A surface rich in glycine offers a binder few side chains to grip. This site on a DUF3060 domain-containing protein from Chryseobacterium combined glycine-rich loops with strands carrying acidic and small polar residues, all costly to strip of water.

Target sequence: MKSIKTAAIFGILLLGTGTAFAQSRKTESTKGVEQTDGKVIEVEGVGHKLNYTLNGGIVQVSGGDNTVTVKGSAKKISVSGTGNKVYIDKVDNVTIEGGSNTVYYRTSGTKSGKPNSSLTGVGNKVVKQ

Starting minibinder, 72 residues: SLEEKAKAIYEEYVEKIKNGKSEEEASELMKEGQKKLAIALSDENGDFSKEGKRLYRKYSRRLNEVGEEALS

Computed backbone of the complex, before any changes:
Amino acid sequence: MKSIKTAAIFGILLLGTGTAFAQSRKTESTKGVEQTDGKVIEVEGVGHKLNYTLNGGIVQVSGGDNTVTVKGSAKKISVSGTGNKVYIDKVDNVTIEGGSNTVYYRTSGTKSGKPNSSLTGVGNKVVKQ
Amino acid sequence: SLEEKAKAIYEEYVEKIKNGKSEEEASELMKEGQKKLAIALSDENGDFSKEGKRLYRKYSRRLNEVGEEALS
């Protein structure tokens, strides 16, 4: 059963500045063993600059010149298009298609310490900060 | 239609990329085509409609493939 209440140890954590509703489905799951929060963040279009907090979900960015900053972790980041930049603290899998897209990360939960990456196209990068 | 618009941009840049004279030119043309496609499929606020999203993914991916082929 995955019914741990998150009624919340912190009652206050309002986020304050979080990007509360610009996103995702409520695919919320209780925290599993170590990484299983099932949110999907989807950013589509041109020139969006958005900030999110995520714990173990998926980030999808599609379009042009979007900048997405994610505090926390993602199991997977997918980027499609041109000129997109994604910043994240921890990511395990990255797929990029297109031109001049960059994913910046700090750590990864993979055995090698680097995200499993699939890059297709020109000038795409996955860069450790 | 929106698909006809996307397809026209795709076809224009496929021809330009195939006629490119260098790896650098082909790379720039691919990026230019993808950006033009994103702009053409977005509204004044930079948002895609549901159909625009589908078309962007379809034709942006095809441009990506053409650009990779041009770079060998």

All structures and effects on binding described here were computed, and none was tested experimentally. The starting binder, which could not be placed reliably on the target, served as the first lead.

## Design 1

Changing alanine 38 to leucine in helix 2 and glycine 46 to histidine in the following loop was predicted to be harmful. Neither version had a dependable pose, so contacts could not explain why.

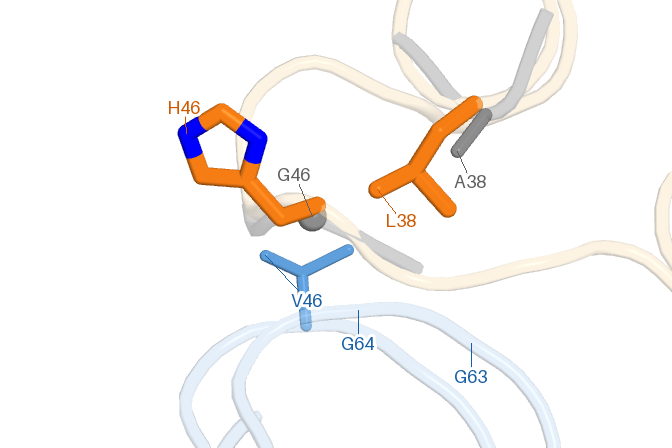
Alanine 38 to leucine and glycine 46 to histidine, with old side chains gray, new ones orange, and target Val46, Gly63 and Gly64 blue. Dashes in these pictures mark polar contacts in a single prediction; the discussion ignores those that don't recur across predictions.

## Design 2

Glutamate 68 to asparagine, in helix 3, left predicted affinity about the same. Placement remained uncertain, and the change was dropped.

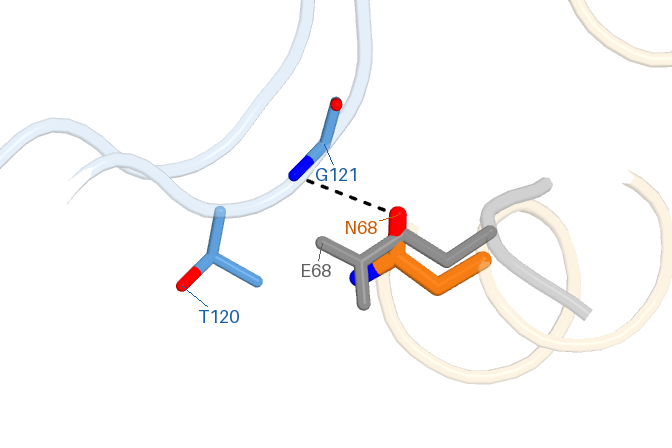
Glutamate 68 to asparagine, with target Thr120 and Gly121.

## Design 3

Predicted affinity decreased with phenylalanine 48 to arginine. The loop traded an aromatic ring for a positive charge, but no trustworthy pose showed why that mattered.

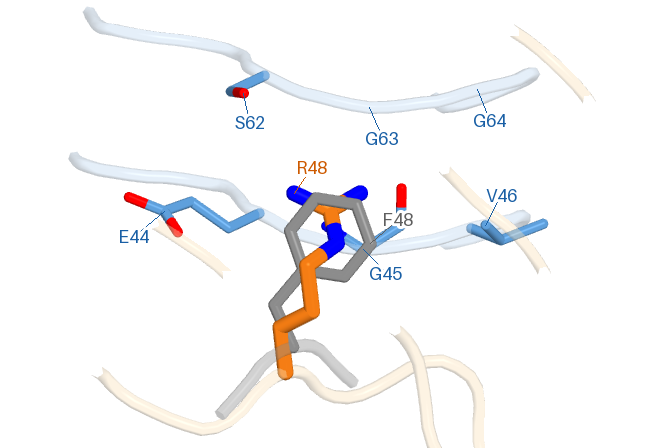
Phenylalanine 48 to arginine, with target Glu44, Gly45, Ser62 and Gly63.

## Design 4

Glycine 46 to asparagine in the loop and lysine 53 to alanine in helix 3 were together predicted to be harmless. Asn46 lay against target Val46 and hydrogen-bonded through its backbone to target Val46 and His48, while Ala53 grazed target Glu44. Despite these contacts, the start remained the current lead.

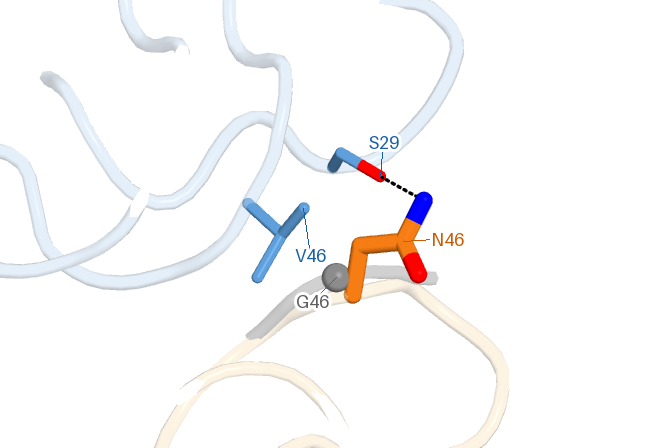
Glycine 46 to asparagine, with target Ser29 and Val46.

## Design 5

Asparagine 45 to arginine made little difference to predicted affinity. The new loop residue only brushed target His48 and was not kept.

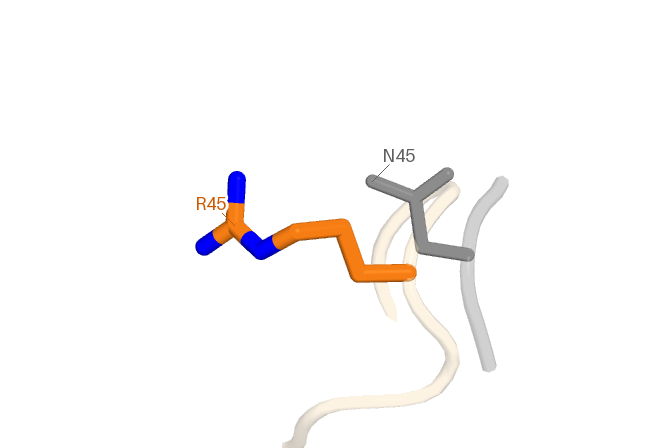
Asparagine 45 to arginine, with no target residue near enough to draw.

## Design 6

With lysine 35 to methionine, in helix 2, predicted affinity increased greatly. The previously uncertain binder now had a defined pose, with Met35 against target Gly64, Asp65 and Thr82. A flexible, uncharged side chain may have helped this particular sequence settle onto those loops. This became the current lead.

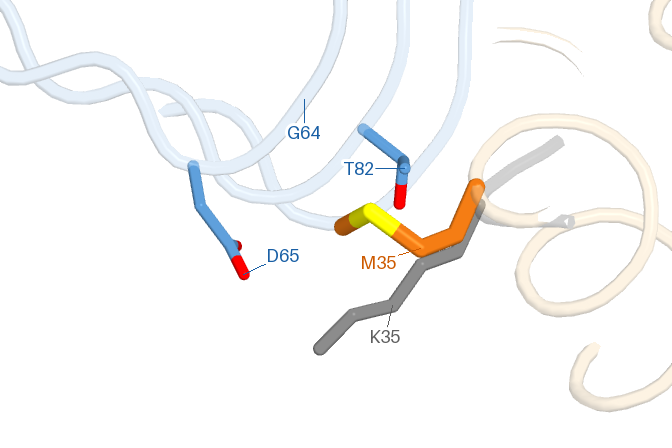
Lysine 35 to methionine, with target Gly64, Asp65 and Thr82.

## Design 7

Alanine 38 to lysine, asparagine 45 to glutamine, aspartate 47 to glutamate and leucine 71 to phenylalanine were jointly predicted to be very harmful. Previously, Ala38 had rested on target Gly63, Asn45 had skimmed target Arg25 and His48, the loop's Asp47 had hydrogen-bonded to that histidine, and Leu71 in helix 3 had covered target Val122. The defined pose vanished, perhaps because larger side chains crowded the interface, though no single change could be blamed.

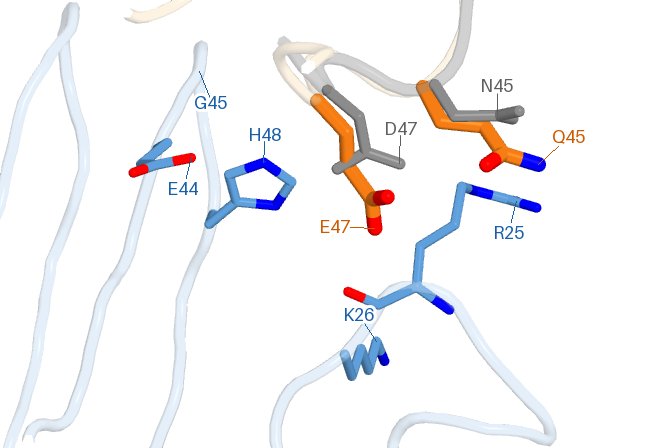
Aspartate 47 to glutamate and asparagine 45 to glutamine, with target Arg25, Glu44 and His48.

## Design 8

Predicted affinity decreased sharply with methionine 30 to tyrosine in helix 2 and lysine 50 to arginine in helix 3. Tyr30 kept methionine's contacts with target Gly98 and Val122 and added a hydrogen bond to that glycine's backbone. Position 50 made no lasting contact either way. However, binder Gln34 and Asn64 lost hydrogen bonds to the target backbone, and Arg61 lost its salt bridge to target Glu97, which probably outweighed the gain.

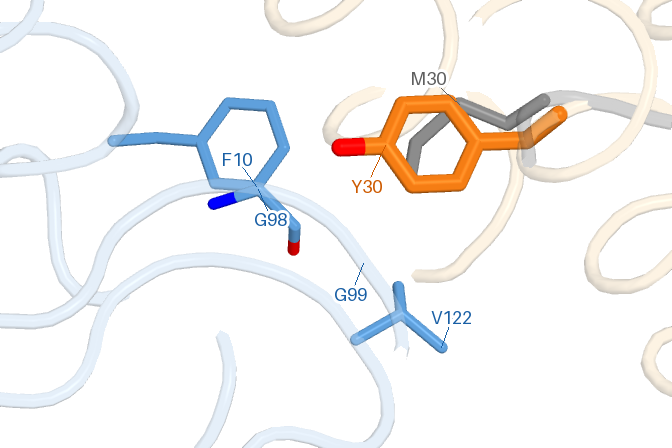
Methionine 30 to tyrosine, with target Gly98, Gly99 and Val122.

## Design 9

Pairing lysine 31 to isoleucine, in helix 2, with lysine 50 to arginine was predicted to be harmful. Ile31 still touched target Gly99 and Val122, but its hydrocarbon side chain could not replace lysine's hydrogen bond to target Ser100. That loss was a plausible cause, since position 50 remained disengaged.

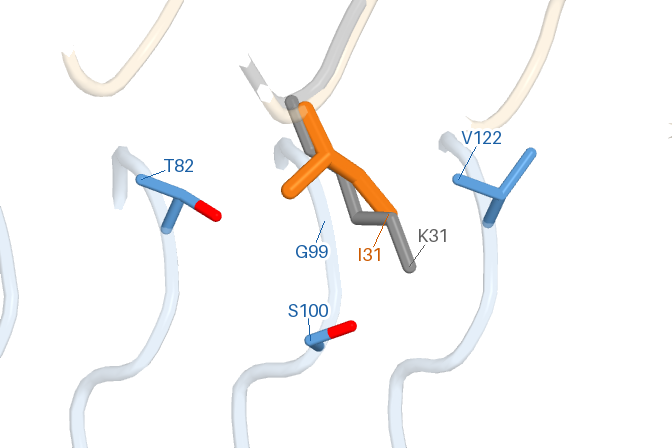
Lysine 31 to isoleucine, with target Gly99, Ser100 and Val122.

## Design 10

In the loop, serine 42 to alanine was predicted to be harmless. Serine had scarcely reached target Gly45 and Val46, and alanine sat more snugly on the valine, but the current lead stood.

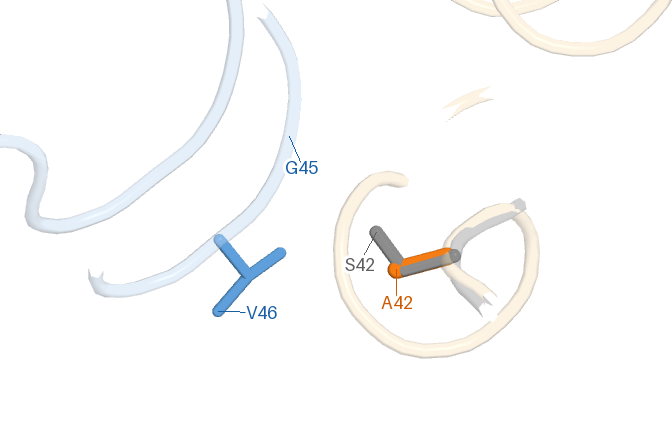
Serine 42 to alanine, with target Gly45 and Val46.

## Design 11

Predicted affinity held roughly steady with tyrosine 56 to histidine, in helix 3. Tyrosine had covered target Gly63 and Gly81 and hydrogen-bonded to the former's backbone, whereas histidine lay on target Ser62 and Gly63 without that bond. Binder Gln34 exchanged its hydrogen bond to target Gly99 for contact with target Gly81, and binder Arg61 lost its salt bridge. The contacts did not explain why these losses were tolerated, and the change was set aside.

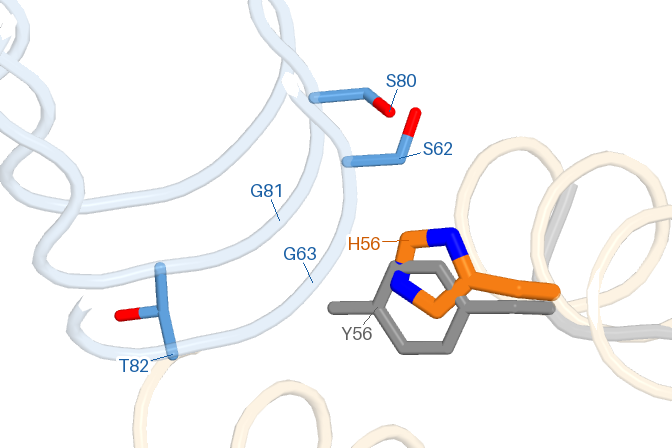
Tyrosine 56 to histidine, with target Ser62, Gly63 and Gly81.

## Design 12

Aspartate 47 to serine with tyrosine 56 to phenylalanine was predicted to be helpful. Ser47 gave up aspartate's hydrogen bond to target His48, making only glancing contacts. Phe56 lost the bond to target Gly63 but spread over target Ser62, Gly63 and Gly81. Hydrogen bonds must repay the cost of shedding water, and perhaps these had not. Both changes entered the current lead, their separate contributions unknown.

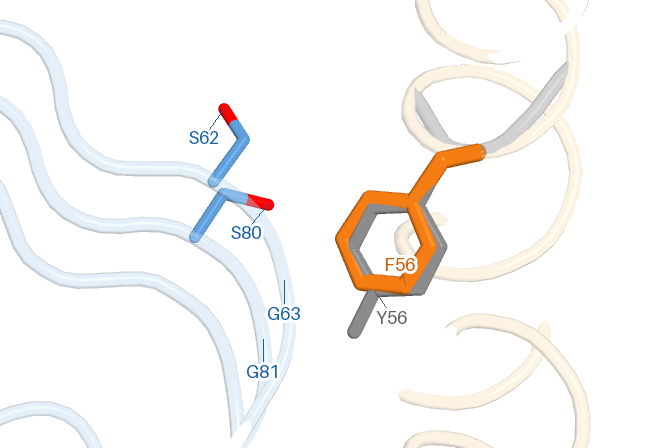
Tyrosine 56 to phenylalanine, with target Ser62, Gly63 and Gly81.

## Design 13

Glutamine 34 to leucine, lysine 50 to arginine, asparagine 64 to leucine and glycine 67 to histidine together increased predicted affinity. In helix 2, Leu34 lost glutamine's hydrogen bond to target Gly99 but covered target Gly81, Thr82 and Gly98. In helix 3, Leu64 replaced bonds to target Gly98 and Thr120 with packing against target Glu97 and Gly98, and His67 reached target Val122 where glycine had lacked a stable contact.

Elsewhere, binder Phe48 gained a backbone hydrogen bond with target Glu44, while binder Met30 and Glu68 lost contacts. Nonpolar side chains may have suited the exposed glycines, although no change was isolated. All four were carried forward.

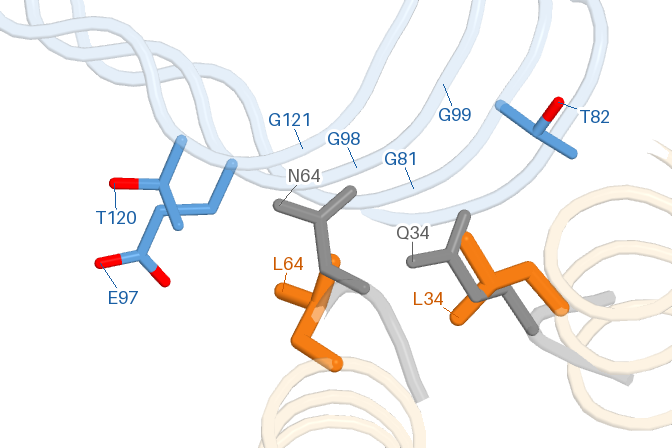
Glutamine 34 to leucine and asparagine 64 to leucine, with target Gly81, Thr82, Glu97 and Gly98.

## Design 14

Combining alanine 38 to valine, asparagine 45 to glutamine, lysine 53 to asparagine and arginine 61 to histidine decreased predicted affinity greatly. In helix 3, Lys53 had formed salt bridges with target Glu42 and Glu44, and Arg61 with target Glu97. Their replacements offered only hydrogen bonds in place of these, to target Glu44 and Glu97 respectively.

Val38 reached beyond target Gly63 to Val46 and Gly64, while position 45 still grazed target His48. Binder Ile39 lost contact with target Val46, and binder Phe48 lost its backbone bond. Both lost charge pairing and crowding by valine may have contributed.

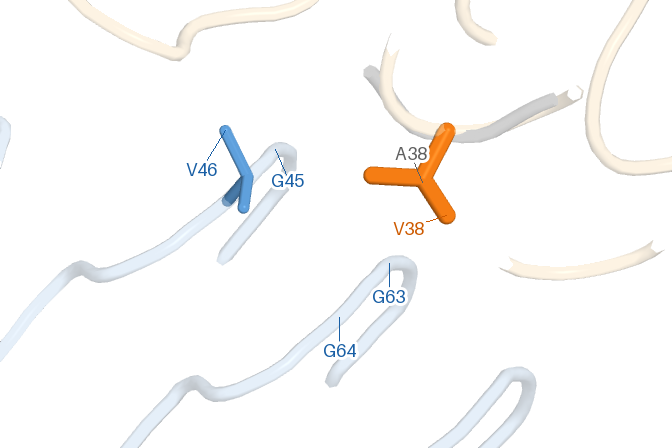
Alanine 38 to valine, with target Val46, Gly63 and Gly64.

## Design 15

Methionine 30 to leucine, glycine 46 to phenylalanine, phenylalanine 48 to lysine and histidine 67 to tryptophan were predicted to be harmful as a set. The binder shifted. Its positions 46 and 48 disengaged, losing backbone hydrogen bonds to target Glu44, Val46 and His48, and Lys53 lost its salt bridge to that glutamate. Leu30 left target Gly98 and merely skimmed target Val122, while Trp67 kept that valine and added target Gly121. Release of the binder's loop seemed the likeliest cause.

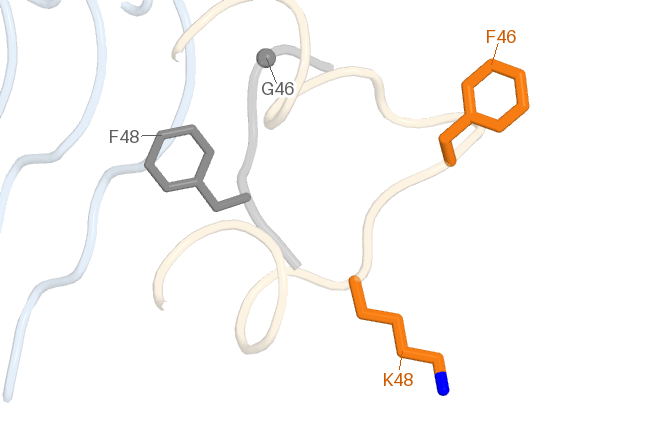
Phenylalanine 48 to lysine and glycine 46 to phenylalanine, with no target residue near enough to draw.

## Design 16

Reverting methionine 35 to lysine was predicted to be harmless. Lysine lost contact with target Gly64 but still lay against target Asp65 and Thr82, forming a salt bridge with the aspartate. Methionine's earlier advantage apparently depended on context, with the intervening changes perhaps now securing the pose. The current lead kept Met35.

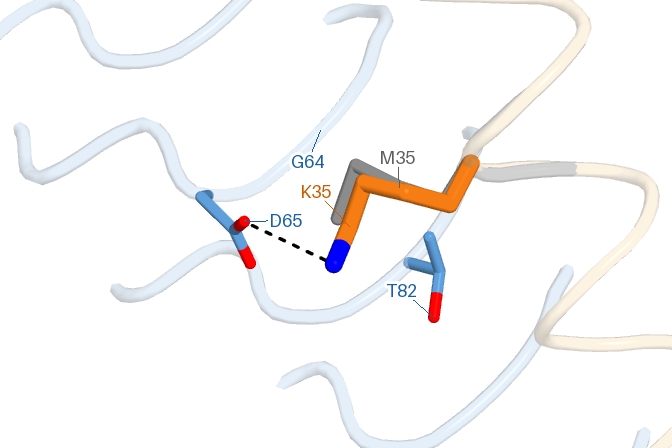
Methionine 35 to lysine, with target Gly64, Asp65 and Thr82.

## Design 17

After leucine 34 to phenylalanine and phenylalanine 56 to aspartate, predicted affinity decreased. Phe34 kept leucine's partners, but Asp56 hardly reached target Ser62 and Gly63 and no longer covered target Gly81. Binder Leu64 moved from target Gly98 to Thr120, and His67 left target Val122. A small carboxylate was probably a poor substitute for a ring on this acidic site, though Phe34 may have shared the blame.

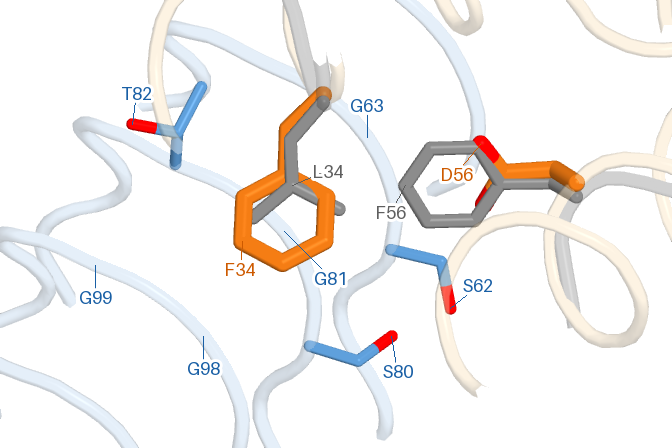
Leucine 34 to phenylalanine and phenylalanine 56 to aspartate, with target Ser62, Gly63, Gly81 and Gly98.

## What the predictions favored

Design 13 was best overall, with a confidently modeled interface and predicted affinity far above the start. It carried the changes from designs 6, 12 and 13.

Final sequence: SLEEKAKAIYEEYVEKIKNGKSEEEASELMKEGLMKLAIALSDENGSFSREGKRLFRKYSRRLLEVHEEALS

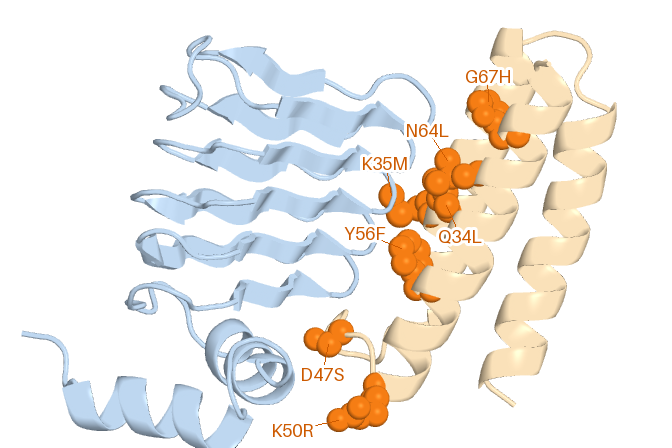
The final complex, with the target pale blue, the binder pale orange and side chains differing from the start as orange spheres.

The predictions favored nonpolar cover for the target's glycine-rich loops, supplied by binder Met30, Leu34, Met35, Ala38, Ile39, Phe48, Phe56 and Leu64, with His67 on target Val122. Position 56 fared best with a ring, and position 35 accepted lysine in the improved background. Polar contacts surrounded this patch: Lys53 and Arg61 paired with the target's glutamates, Lys31 hydrogen-bonded to target Ser100, and binder Gly46 and Phe48 bonded backbone to backbone with the target.

The features to avoid, inferred mostly from combined changes, were larger residues at binder position 38, rings at 30 or 46, positive charge at 48, negative charge at 56, loss of the hydrogen-bond donor at 31, and joint removal of the positive charges at 53 and 61.